Biochemist: The target is a reverse transcriptase zinc-binding domain-containing protein from Brassica.

Target sequence: METRARLFFECSYSASVWEHLTKGILRSEFTNIWSEVVLLITERHNDKKRLFCIRYAFQACIHAVWRVRNKIRHGEKLVHVQSLKKFIDKGIRNKLSLLRSKGGKGWEDIFQYWFATRM

Starting minibinder: DEEKRDLLLVLVYHQAKFNDIAISEGFSGEVMEELFDKFEKKLDEARALGSDEYKEFAKEIVKFVKEIEKEVEEERKKR

Structural biologist: Every structure and binding outcome here is computed, with no affinity measurement behind it.

Biochemist: Would Q to M at binder position 15, M to F at 32 and D to Q at 44 help or hurt?

Structural biologist: Hurt, by prediction. M15 loses the hydrogen bond to target R55, and Q44 trades a salt bridge with target R44 for a hydrogen bond to target T42's backbone. These changes may outweigh F32's added packing on target W107.

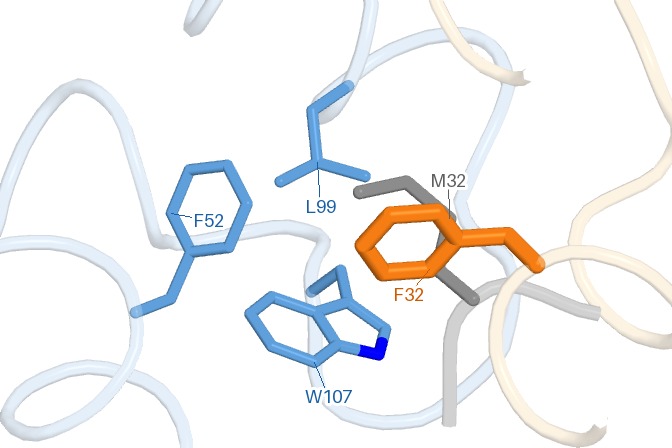
M to F at 32 beside target F52, L99 and W107, with the old side chain gray, the new orange and target residues blue. The close-ups each come from a single predicted structure, whose polar contacts are dashed; the description keeps to bonds found in a majority of the models.

Biochemist: How do E to K at position 2, I to H at 23 and R to L at 79 affect recognition?

Structural biologist: Predicted recognition suffers. K2 only grazes the target and L79 makes no lasting contact. The more polar H23 leaves target Y56, K95 and L96 for W107 and I110, a plausible but unproven cause.

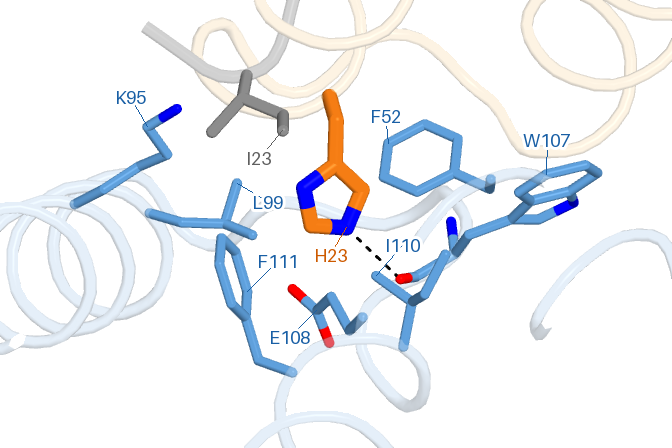
I to H at 23, with target F52, K95, W107 and I110.

Biochemist: True or false: with D to S at position 20, the mutant binds less tightly than the parent.

Structural biologist: True, as modelled. D20, in the first helix, hydrogen-bonds to target Y56 and forms a salt bridge with target K95. Serine manages only a hydrogen bond to K95, so the carboxylate seems important.

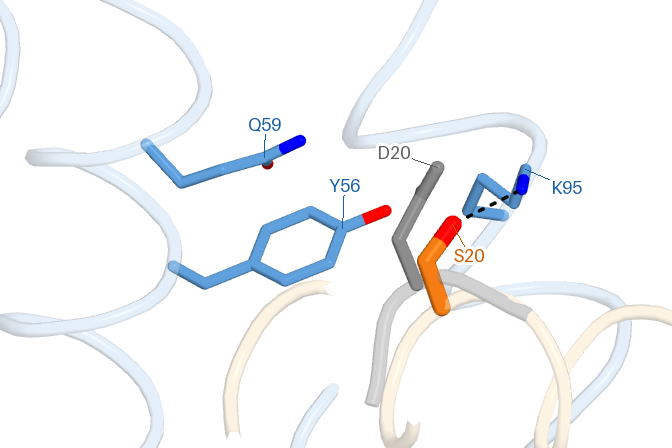
D to S at 20, with target Y56, Q59 and K95.

Biochemist: Would D to F at position 20 with G to I at 29 weaken binding?

Structural biologist: Yes, it's predicted to hurt badly. F20 packs against target Y56, Q59 and A60 but cannot replace aspartate's polar bonds. I29 adds bulk against target W107, while binder E33 loses its salt bridge to target K48. Both substitutions may contribute.

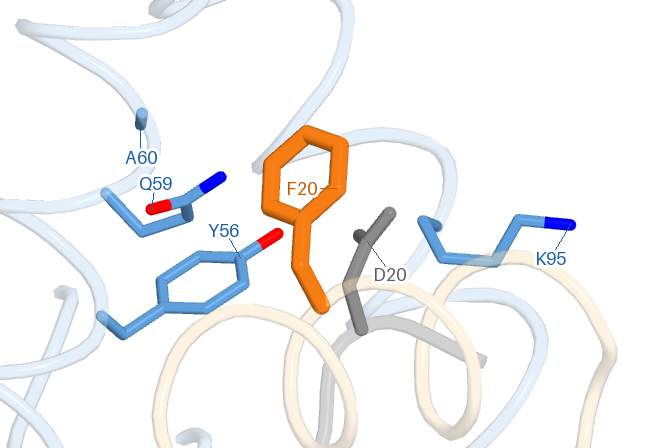
D to F at 20, with target Y56, Q59, A60 and K95.

Biochemist: Does D to Y at position 20 bind more tightly than the parent?

Structural biologist: No, less tightly in the model. Tyrosine merely rests against target K95, again suggesting that ring packing cannot replace aspartate's charge and hydrogen bond.

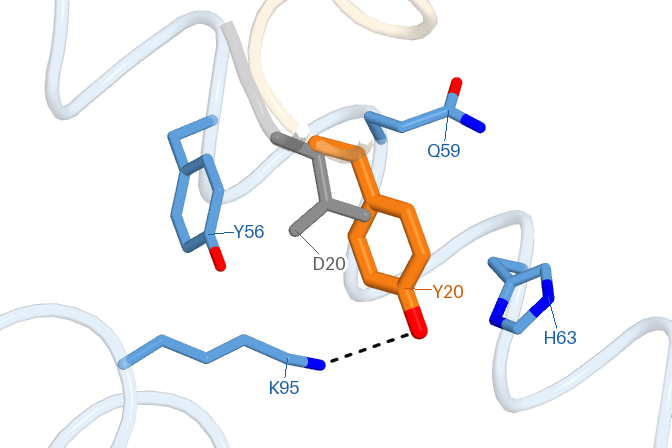
D to Y at 20, with target Y56 and K95.

Biochemist: Would R to E at position 5 help or hurt?

Structural biologist: Neither, computationally. The salt bridge to target E2 goes while packing on target V38 stays, so that bridge looks dispensable.

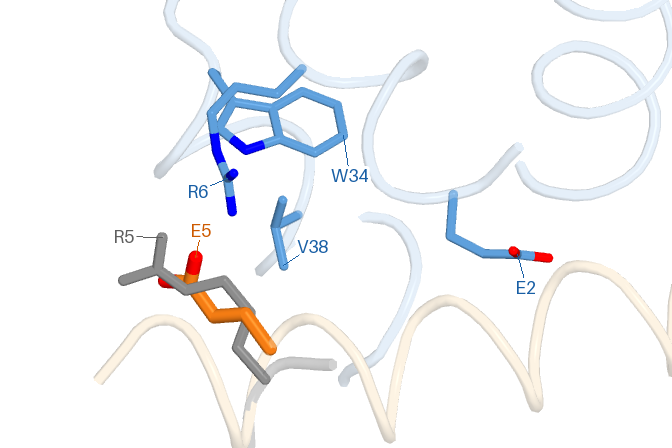
R to E at 5, with target E2 and V38.

Biochemist: What do V to T at position 10 and M to L at 32 do to recognition?

Structural biologist: Predicted recognition improves, and this becomes the parent. Position 10 makes no steady contact either way. L32, in the second helix, keeps target L99 and exchanges F52 for W107. Leucine may fit that hydrophobic patch better, though its effect isn't isolated.

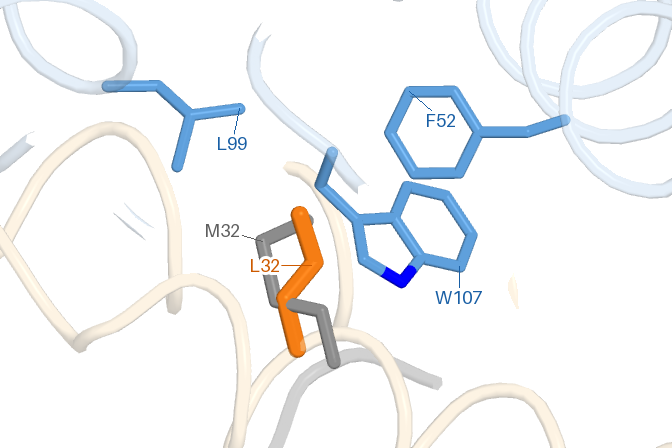
M to L at 32, with target F52, L99 and W107.

Biochemist: True or false: L to A at position 9 with Y to I at 13 weakens binding.

Structural biologist: False; modelled binding is roughly equal, so the parent stays. A9 keeps target W34 but loses I41 and F58, while I13 picks up target M1 and F58, perhaps compensating.

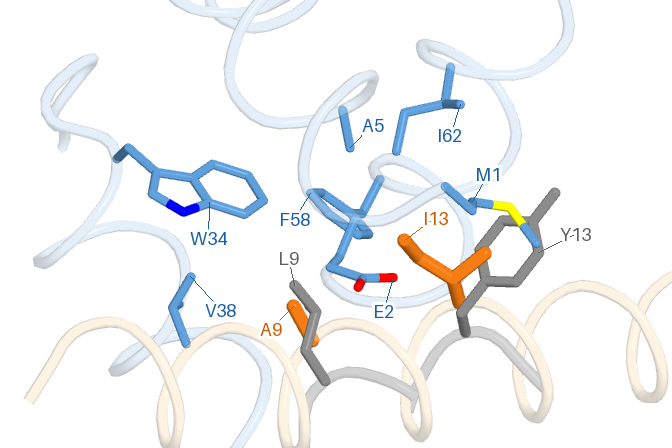
L to A at 9 and Y to I at 13, with target M1, W34 and F58.

Biochemist: Would V to F at position 12, S to Y at 24 and D to P at 44 hurt?

Structural biologist: Yes, severely: the prediction finds no reliable binding arrangement. V12 nestles against target I41, T42 and R55, where a ring may not fit. Proline removes the charge that pairs with target R44 and could disrupt the second helix. The cause remains uncertain.

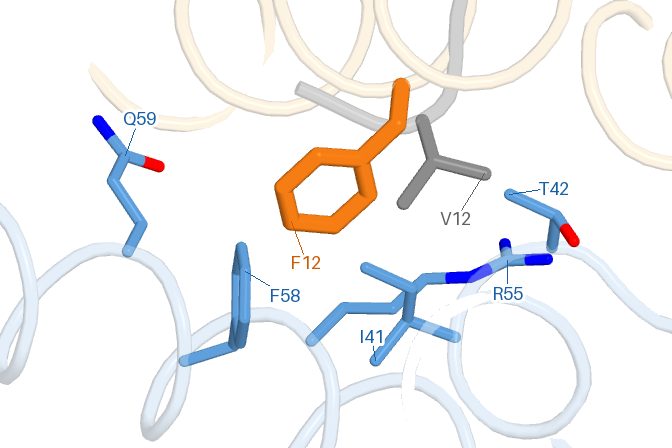
V to F at 12, with target I41, T42 and R55.

Biochemist: Does D to S at position 20 with E to Q at 40 tighten binding?

Structural biologist: No, predicted binding is much weaker. The salt bridges to target K95 and R55 both become plain hydrogen bonds. S20 already hurts the starting design, and neutralising position 40 probably compounds that.

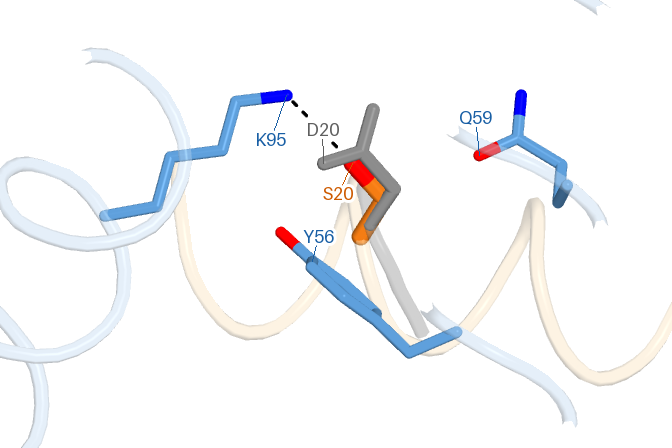
D to S at 20, with target Y56, Q59 and K95.

Biochemist: Would R to E at position 5 with L to A at 8 help or hurt?

Structural biologist: Hurt considerably, the model says. E5 leaves target V38, the smaller A8 still touches target T42, and binder Q15 loses its hydrogen bond to target R55. Since E5 alone is tolerated in the starting design, I suspect A8 or the combination.

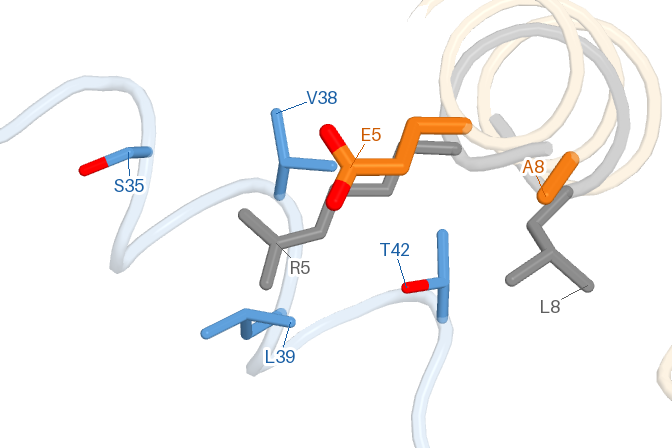
R to E at 5 and L to A at 8, with target V38 and T42.

Biochemist: How does E to D at position 33 affect recognition?

Structural biologist: Computed recognition looks essentially the same, and the parent stays. The shorter acid keeps both the salt bridge to target K48 and the hydrogen bond to target W107.

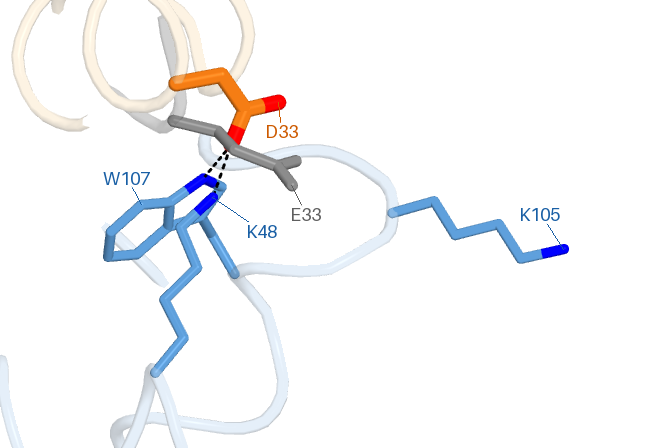
E to D at 33, with target K48 and W107.

Biochemist: True or false: R to T at position 47 loosens binding.

Structural biologist: False; predicted binding is about equal, so it isn't carried forward. Threonine loses the hydrogen bond to target T42's backbone but removes a positive charge near target R44 and R55. Those effects may cancel.

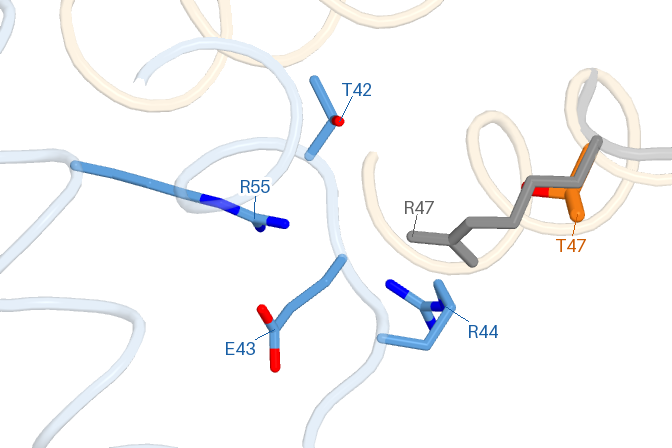
R to T at 47, with target T42, R44 and R55.

Biochemist: Would I to T at position 23 with E to D at 40 hurt?

Structural biologist: Yes, it's expected to. T23 hydrogen-bonds to target Y56 but gives up packing on F52, and the shorter D40 pairs with target R44 instead of R55. Either change could be responsible.

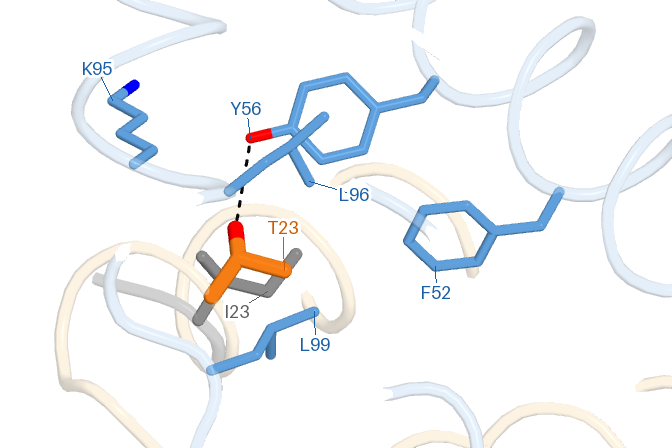
I to T at 23, with target F52, Y56, L96 and L99.

Biochemist: Does N to L at position 19 bind more tightly than the parent?

Structural biologist: Yes, more tightly by prediction, making it the new parent. Asparagine touches target F52, whereas leucine packs against both F52 and W107. A nonpolar side chain probably suits those rings better than an amide.

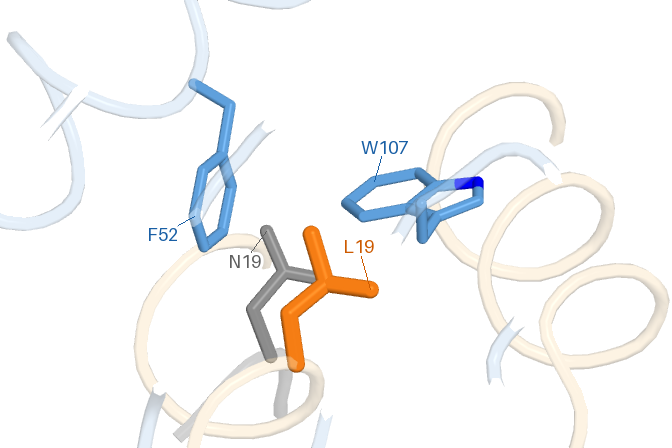
N to L at 19, with target F52 and W107.

Biochemist: Would D to E at position 6, E to D at 33 and F to W at 36 help or hurt?

Structural biologist: Help, in the model, and all three carry forward. W36 adds target L51 to its packing on K48, F52 and W107. D33 keeps its polar bonds, while E6 loses backbone hydrogen bonds and sits near the like-charged target E2. The larger ring is the likeliest contributor, though it isn't tested alone.

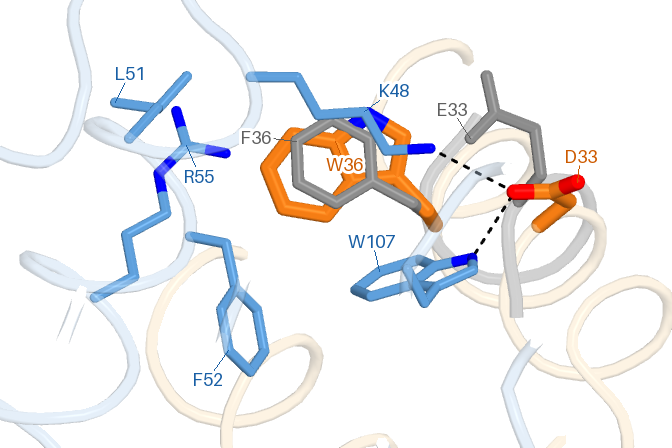
F to W at 36 and E to D at 33, with target K48, L51, F52 and W107.

Biochemist: What do Y to R at position 13, D to I at 33 and D to Q at 44 do to recognition?

Structural biologist: Predicted recognition suffers greatly, with no dependable complex emerging. The substitutions remove a ring packed against target M1, Q59, I62 and W66, plus the acids pairing with target K48 and R44. Their individual effects can't be separated.

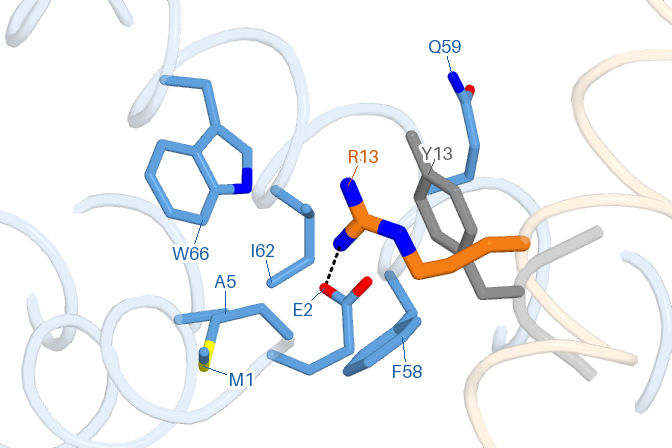
Y to R at 13, with target M1, Q59, I62 and W66.

Biochemist: Which design is best overall?

Structural biologist: The mutant carrying E6, T10, L19, L32, D33 and W36, predicted to bind far better than the start: DEEKRELLLTLVYHQAKFLDIAISEGFSGEVLDELWDKFEKKLDEARALGSDEYKEFAKEIVKFVKEIEKEVEEERKKR

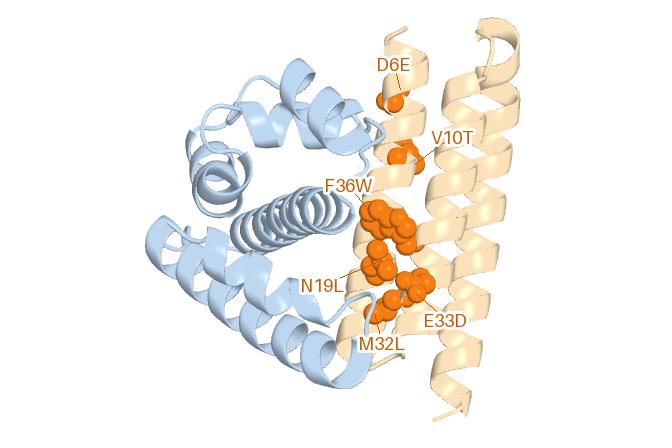
The final complex, target pale blue and binder pale orange, with side chains that differ from the start as orange spheres.

Biochemist: So what does this target want from a binder?

Structural biologist: The predictions favor hydrophobic side chains around target F52 and W107: binder L19, I23, L32 and W36. Along the first helix, they favor keeping L8 and a compact V12 against target T42, with Q15 hydrogen-bonding to target R55.

They also favor acids facing the target's basic residues: D20 for K95, D or E at 33 for K48, E40 for R55 and D44 for R44. Aspartate at 20 has the clearest support, since the case for the others rests on combined substitutions. Positions 5 and 47 each tolerate a single change.

They disfavor serine or aromatics at 20 and, less certainly, polar residues at 23, bulk at 12 or 29, and removing the second helix's acids.